# Minibinder variants against a LytTR family regulator

A surface that mixes exposed leucines with histidines, charged side chains and an open stretch of backbone poses a double problem: a binder has to cover the nonpolar atoms without depriving the polar ones of hydrogen bonds. The site studied here was such a surface, formed by helices and loops of a LytTR family two-component transcriptional regulator from Cytophagales. All structures and binding changes came from a structure prediction model, and none was measured experimentally.

Target sequence, possibly a single domain of the protein: MTIKCCIVDDEPLARSGIEGYLVKIPYLTHIGSFSSALDLLHELEELKPDLLFLDIQMPHLTGLDFVKSLKNPPKVIFTTAYDQYALEGFELDVVDYLMKPISFDRFLKATEKAKMLFQGSQDSFFVKTDKRMEKVRYEDILFLESMQNYVILQLKETRLITHTTLKSVVDSLPSSFVQIHKQYVINKNHVNALEGNQVIIKDSKLPVSRTYRDQALNAILDNR

Starting minibinder, 63 residues: MTIEELIKFIKRFIKALEEGAKEFLLREGDPSYAINLEIFSEEQKKTLLEGLYEIKENLEKQL

Here is the predicted structure of the unmutated complex.
């Protein structure tokens, strides 16, 4: 799986430099280069990049303002001539910052951070059972149940039992997993219905406790 | 895409800014791809408008 990258920088030599680096990194795929954020905006919906190399210092619309304005931004590595201290006070969730001129060593470190983020969002993970390590896809998990010192992963056609805490497993799960009870965490993508104080998933009715009710219902009913 | 399509996109963006819209949809009818215009100061909006008109004029020369 490769990470689709766009470059946005108003300086032609800066764009060419990053393009040259991207050719050397096999898990990255260069899908577009743009001289301004406005040029990218026109293509953003079609290209759907995973990662932007984005110059902070652009005419008309800075990279910082661009990212702040987007509802669902891609992951960003900023490129900048700015001192690191000039960037203090901005609360942006970015992968890294690259000071111009960009060395390949620093570029590689930044792209390795991106690689780790996208690998951590894989569609599966390994669960230790008493016999072996099992590879499990998140979409195949209907719900989790806590039982003493074990967590039961209920899948579509089977279940897995692992010796761990519910909190430990949930901390590594995507945001589609919602706690509805002290002992139950559900995958909201598999909810068939809500009935009274119960969530219905396939053939199972799972209780929603009062403590988790508002949070759980908000998460399950958020179709936006 | 085509130069005409890009000019239409820029005209929509200019209109949204000039009318004081709170957001601009990159694709009509799709709120998933939107720009929040409320984060921009009036000075920033003016600078952005100047850039959009400049780009529009340059593209129109290519027709």
């Amino acid at each position: 799986m490769t990470i689709k990258c766009c470059i946005v920088d108003d300086e032609p030599l800066a764009r060419s430099g990053i393009e040259g680096y991207l050719v050397k990194i096999p898990y990255l795929t260069h899908i577009g280069s743009f001289s301004s954020a406005l040029d990218l905006l026109h293509e953003l919906e079609e290209l759907k990049p995973d990662l932007l190399f984005l110059d902070i210092q652009m005419p008309h619309l800075t990279g910082l303002d661009f990212v702040k304005s987007l509802k669902n931004p891609p992951k960003v590595i900023f490129t900048t001539a700015y001192d690191q201290y000039a960037l203090e006070g901005f609360e942006l969730d970015v992968v890294d910052y690259l000071m111009k001129p960009i060395s390949f060593d620093r570029f590689l470190k930044a792209t390795e951070k991106a690689k780790m983020l996208f690998q951590g969002s894989q569609d599966s993970f390994f669960v230790k059972t008493d016999k072996r390590m099992e590879k499990v896809r998140y979409e195949d998990i209907l719900f989790l149940e806590s039982m003493q010192n074990y967590v039961i992963l209920q899948l579509k056609e089977t279940r897995l039992i692992t010796h761990t805490t519910l909190k430990s497993v949930v901390d590594s799960l995507p945001s589609s997993f919602v706690q509805i009870h002290k002992q139950y965490v559900i995958n909201k993508n598999h909810v068939n219905a809500l009935e009274g104080n119960q969530v219905i998933i396939k053939d199972s009715k799972l209780p929603v406790s009062r403590t988790y009710r508002d949070q759980a219902l908000n998460a399950i009913l958020d179709n936006r | 895409m085509t130069i005409e399509e890009l000019i239409k996109f820029i005209k929509r963006f200019i209109k949204a800014l000039e009318e004081g819209a709170k957001e601009f949809l990159l694709r009509e009818g799709d709120p998933s791809y939107a720009i929040n215009l409320e984060i921009f100061s009036e000075e920033q909006k003016k600078t952005l408008l100047e850039g959009l008109y400049e780009i529009k004029e340059n593209l129109e020369k290519q027709l």

Each variant carried one mutation and was compared with the reference, meaning the best design up to that point. The starting design was the first reference.

## Helix 1 beside target Leu41 and His42

The binder mutation p.Phe9His was predicted to be neutral and was not kept. Phe9, in helix 1, had rested against target Leu41 and His42. Histidine gave up Leu41 but stayed against His42 and formed a hydrogen bond to it. Elsewhere, binder Met1 and Phe13 lost their contacts, while binder Thr47 and Leu48 reached target His60 and Leu61, respectively. The gains and losses may have roughly cancelled.

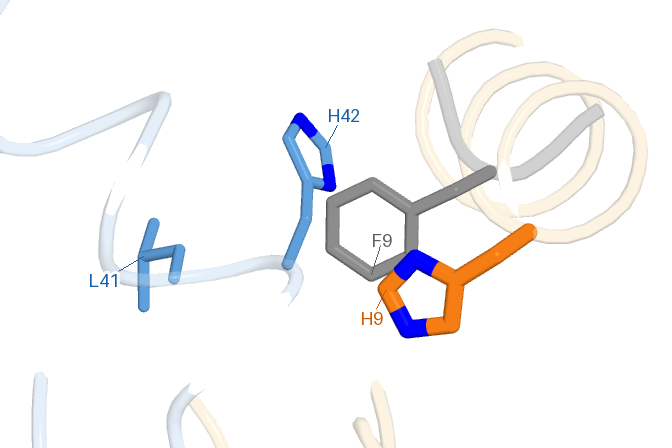
The p.Phe9His site, with the old side chain in gray, the new one in orange, and target Leu41 and His42 in blue. Here and below, any dashes link polar atoms that lie close in one sampled model; only those that persist from model to model count as bonds in the text.

## Helix 2 and the loop before it

The p.Phe40Arg variant ranked worse than the reference. Phe40, in the binder loop leading to helix 2, had lain across target Leu61, Asp65 and Ser69. With arginine there, the model could not place the binder with confidence, so no new contacts could be assigned. Arginine might in principle have paired with Asp65, but it was probably a poor substitute for a nonpolar ring over Leu61.

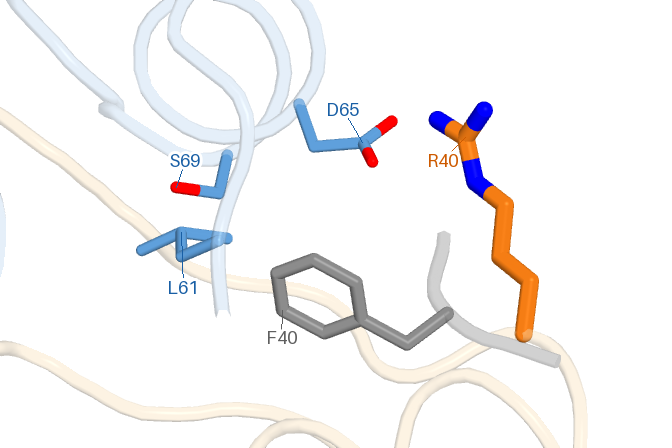
The p.Phe40Arg variant overlaid on the reference pose, near target Leu61, Asp65 and Ser69.

The opposite charge, p.Phe40Glu, was also predicted to weaken binding. Again no reliable binding mode emerged. Repulsion from target Asp65 could have contributed, but because both charges fared worse, the simpler inference was that this patch favored the hydrophobic ring. The binder kept Phe40.

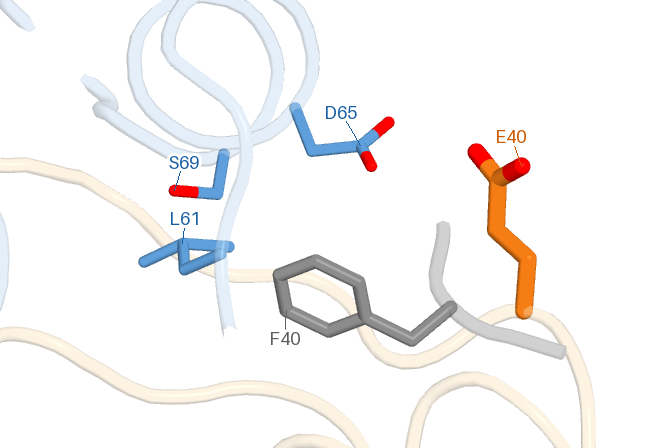
The p.Phe40Glu variant superimposed on the reference pose, with target Leu61, Asp65 and Ser69.

In helix 2, p.Glu54Arg reduced predicted binding and was set aside. Binder Glu54 had only grazed target His60, and the arginine variant had no dependable placement on the target. An acid may be a better neighbor for histidine than a long cation is, but so slight a contact did not explain the result.

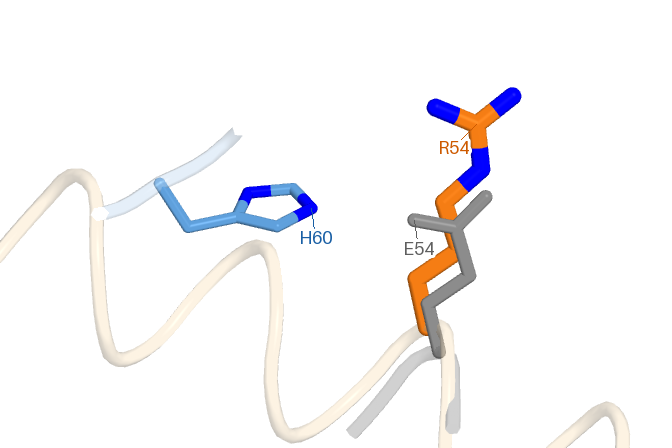
The p.Glu54Arg site next to target His60.

## The loop before strand 2

The p.Tyr33Gln variant ranked better and became the reference. Tyr33, in the binder loop just before strand 2, had leaned on target Glu45 and Lys48. Glutamine kept the Glu45 contact, settled against Leu70 and Asn72, and hydrogen-bonded to the backbone of Lys71 and Asn72. Its amide, both a donor and an acceptor, probably extended the backbone pairing that neighboring binder residues already made with this target loop.

Other contacts shifted too. Binder Leu26 reached target Glu45 and binder Leu48 reached target Leu61, whereas binder Phe13 left target Leu38 and binder Arg27 lost its salt bridge to Glu45.

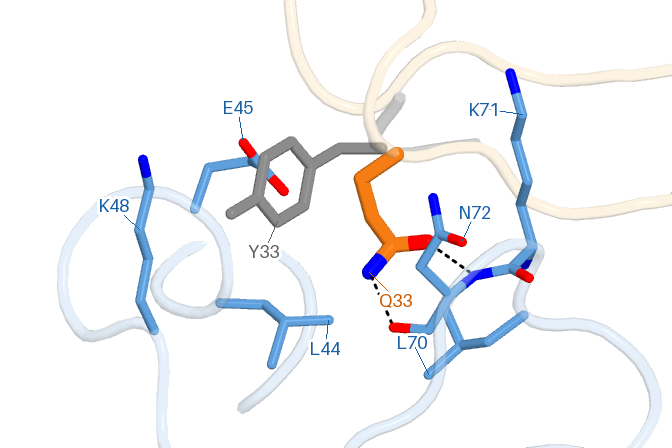
The p.Tyr33Gln site among target Leu44, Glu45, Lys48, Leu70, Lys71 and Asn72.

## The face of helix 1

Predicted binding improved with p.Leu6Lys, which was carried forward alongside Gln33. Binder Leu6 had sat against target His42. Lysine preserved that contact and added a salt bridge to target Glu43, while binder Glu54 gained a hydrogen bond to target His60. Lysine plausibly suited the position because its hydrocarbon stem could stand in for leucine while its charged tip reached the acid.

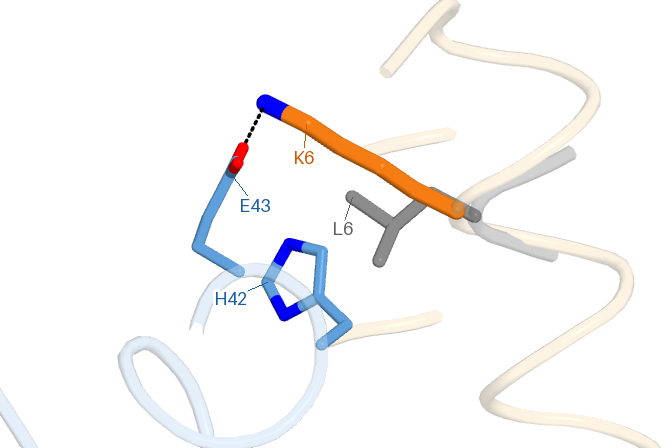
The p.Leu6Lys site with target His42 and Glu43.

One helical turn along, p.Phe9Leu was predicted to be strongly deleterious, and Phe9 stayed. The ring had spanned target Leu41 and His42, but leucine touched only His42. Binder Leu26 also lost Leu41, and binder Gln33 lost both its contact with target Leu70 and its hydrogen bond to the Lys71 backbone. New contacts from binder Ile10 to His42 and from binder Leu48 to target Leu38 evidently did not compensate. Since histidine had been tolerated, a flat ring seemed to matter more here than hydrophobicity alone.

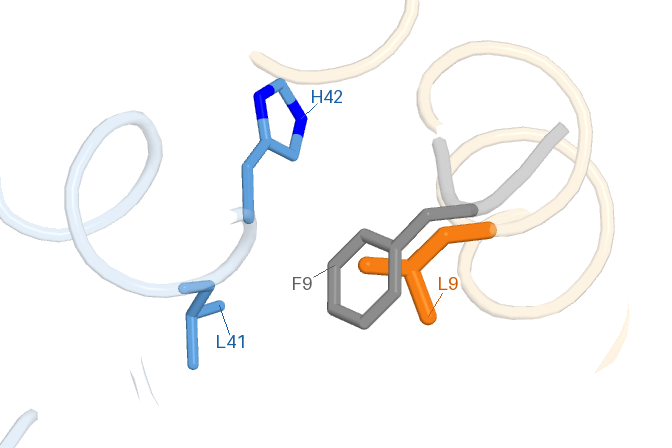
The p.Phe9Leu site facing target Leu41 and His42.

## Nonpolar side chains across the interface

The p.Ile39Val variant was less likely to bind, by the model, and was dropped. Ile39, in the binder loop after strand 2, had touched target Lys68 and Ser69. Valine, one carbon smaller, reached only Ser69. Binder Leu48 picked up target Leu38, but the lost contact with Lys68 probably counted for more.

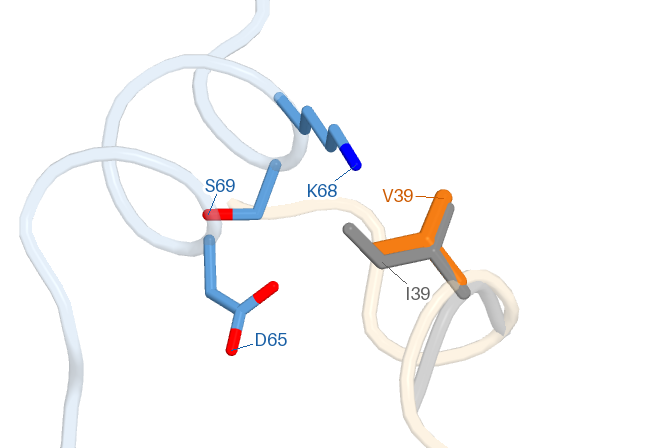
The p.Ile39Val site with target Asp65, Lys68 and Ser69.

Enlarging a helix 2 side chain through p.Leu48Phe was predicted to weaken binding, so the reference stood. Binder Leu48 had rested on target Leu61, and phenylalanine contacted both Leu61 and His60. However, binder Leu26 came away from target Leu41, suggesting that the bulkier ring was accommodated at the expense of the fit elsewhere.

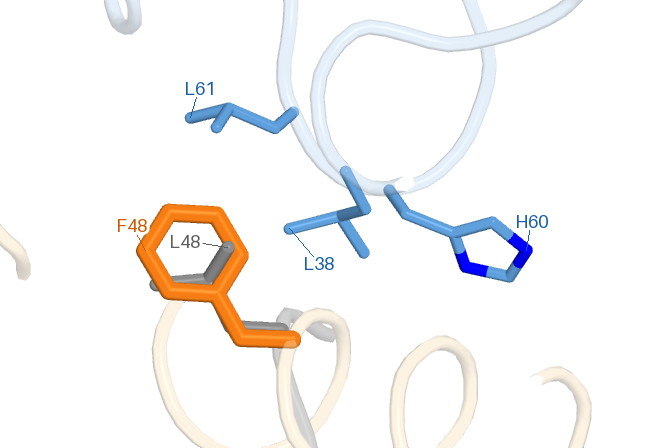
The p.Leu48Phe site beside target Leu38, His60 and Leu61.

When p.Phe9His was tested again, now alongside Lys6 and Gln33, predicted binding was essentially unchanged, and Phe9 was retained. This time histidine only brushed target Leu41 and His42, both of which phenylalanine had pressed against, and binder Ile10 gained a contact with His42. The result fitted a preference for a ring, although the contacts alone did not explain why such a light touch sufficed.

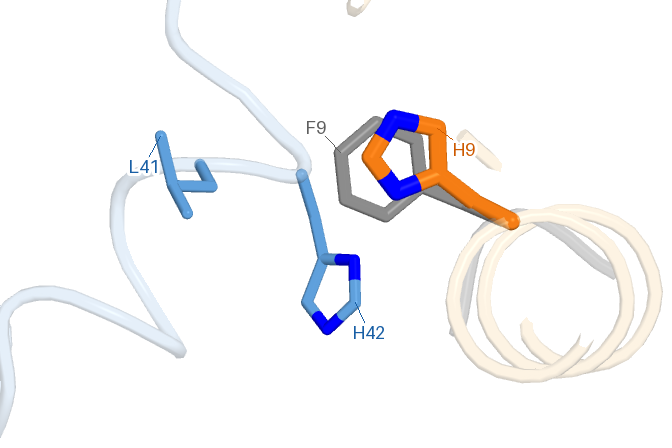
The p.Phe9His site alongside target Leu41 and His42.

## Around strand 2

Shortening the loop amide with p.Gln33Asn gave a variant that ranked worse and was not kept. Asparagine touched target Glu45 and hydrogen-bonded to it, but made none of glutamine's contacts with Leu70, Lys71 or Asn72. Binder Leu26 also lost target Leu41, and binder Arg27 lost Glu45. Together with the tyrosine comparison, this suggested that the position favored an amide with enough length to reach the target backbone.

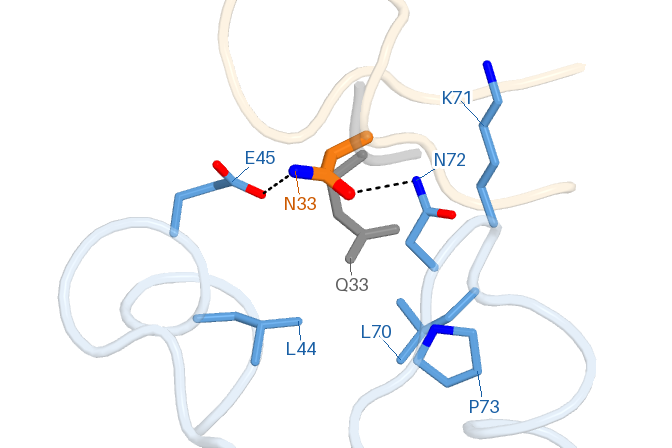
The p.Gln33Asn site among target Leu44, Glu45, Leu70, Lys71, Asn72 and Pro73.

Within strand 2, p.Ile35Val was predicted to be neutral, leaving the reference as it was. Binder Ile35 had contacted target Leu41, Ser69 and Leu70. Valine held only Leu41, and binder Gln33 also lost Leu70. A β-branched hydrophobic residue that still covered Leu41 was apparently enough.

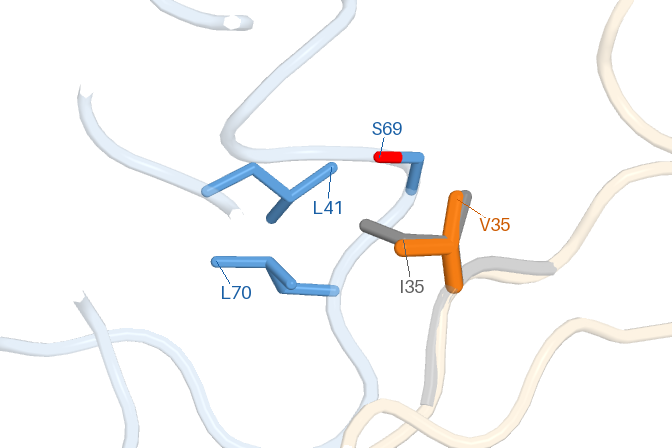
The p.Ile35Val site with target Leu41, Ser69 and Leu70.

## Positions near target Leu38 and Asn72

The p.Gly51Met variant ranked far worse and was discarded. Gly51, in binder helix 2, had been only just in touch with target Leu38 and His60. With methionine, the model found no convincing arrangement of the complex. The helix may have passed too close to the target to leave room for a long side chain.

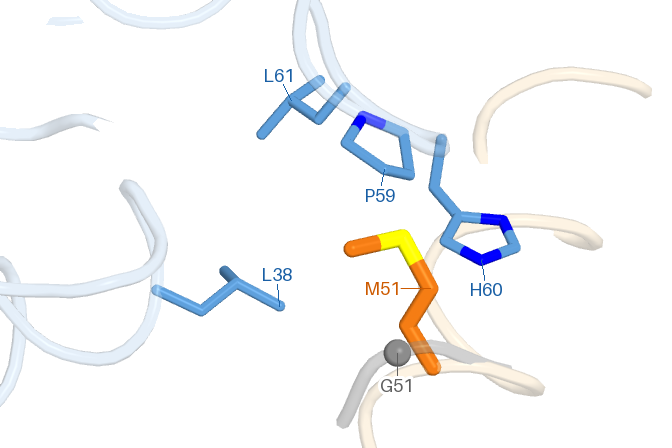
The p.Gly51Met site near target Leu38, Pro59, His60 and Leu61.

Back in the loop before strand 2, p.Ser32Gln reduced predicted binding, and Ser32 remained. Both residues made a backbone hydrogen bond to target Asn72, so the direct contact did not explain the difference. The losses lay elsewhere: binder Leu26 left target Leu41, and binder Gln33 lost target Leu70 and its bond to the Lys71 backbone. The small serine may have helped the loop hold its shape.

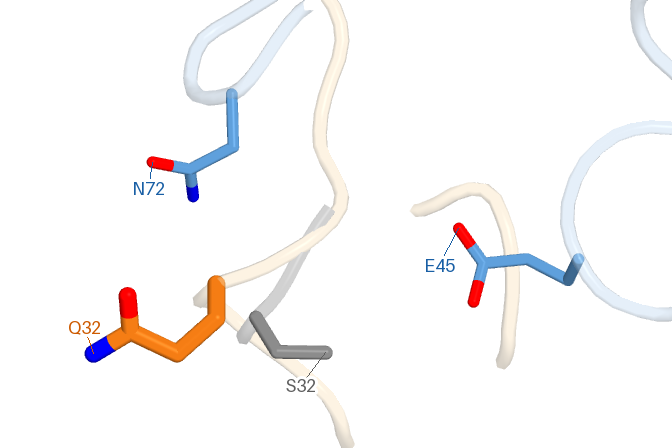
The p.Ser32Gln site with target Glu45 and Asn72.

In helix 1, p.Ile10Tyr was predicted to be beneficial, and this variant became the reference. Binder Ile10 had made no consistent contact with the target. Tyrosine lay against target His42 and hydrogen-bonded both to it and to the backbone of Leu38. A longer, hydroxyl-tipped ring probably bridged a gap that isoleucine had left open. The variant ranked better even though binder Lys6 lost its salt bridge to target Glu43.

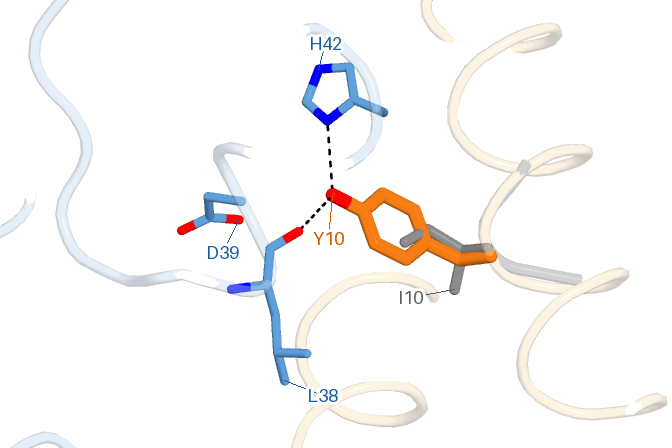
The p.Ile10Tyr site beside target Leu38, Asp39 and His42.

The helix 2 mutation p.Gly51Thr was predicted to be deleterious and was not adopted. Where glycine had scarcely met target Leu38 and His60, threonine pressed against both and hydrogen-bonded to His60. Binder Leu48 also gained Leu38. These added contacts did not account for the poorer ranking. Crowding was a plausible reason, consistent with the heavier penalty for the larger methionine.

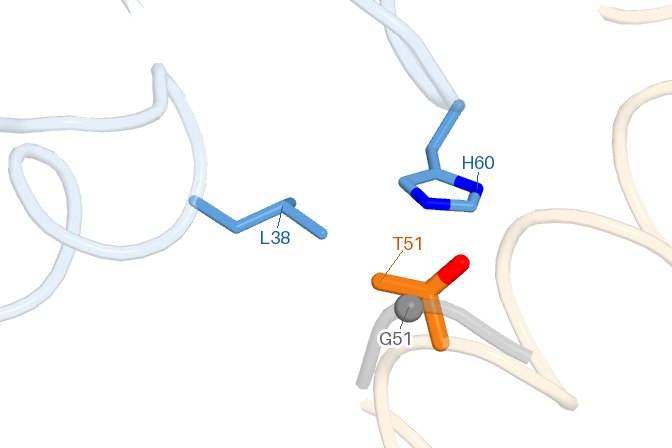
The p.Gly51Thr site with target Leu38 and His60.

## The whole interface

The best design overall combined p.Leu6Lys, p.Ile10Tyr and p.Tyr33Gln. It ranked far better than the starting design, and its interface was predicted with confidence.

Final sequence: MTIEEKIKFYKRFIKALEEGAKEFLLREGDPSQAINLEIFSEEQKKTLLEGLYEIKENLEKQL

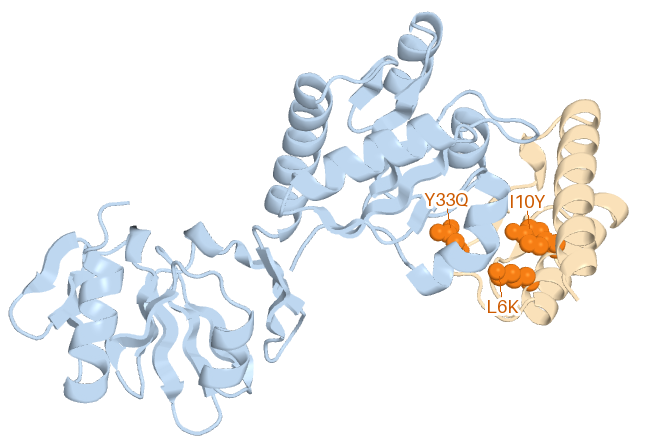
The final complex, with the target in pale blue, the binder in pale orange, and the side chains introduced by p.Leu6Lys, p.Ile10Tyr and p.Tyr33Gln as orange spheres.

Around target Leu41 and His42, the predictions favored an aromatic ring at binder position 9, tyrosine at 10 for both packing and hydrogen bonding, and lysine over leucine at 6. Binder Leu26 and a β-branched hydrophobic residue at 35 helped cover Leu41, and loss of the Leu26 contact recurred among variants that ranked worse.

Along target Ser69 to Asn72, the modelled binder paired backbone with backbone, supported by a small serine at 32 and the long amide of glutamine at 33. Toward target Leu61 and Lys68, the preferred binder side chains were nonpolar and of particular sizes: isoleucine at 39, phenylalanine at 40 and leucine at 48. Glycine was favored at 51, opposite target Leu38 and His60.

The predictions argued against a charge at binder position 40, arginine at 54, leucine at 9, shortening Gln33 or Ile39, and added bulk at 32, 48 or 51, even where a larger side chain made new contacts.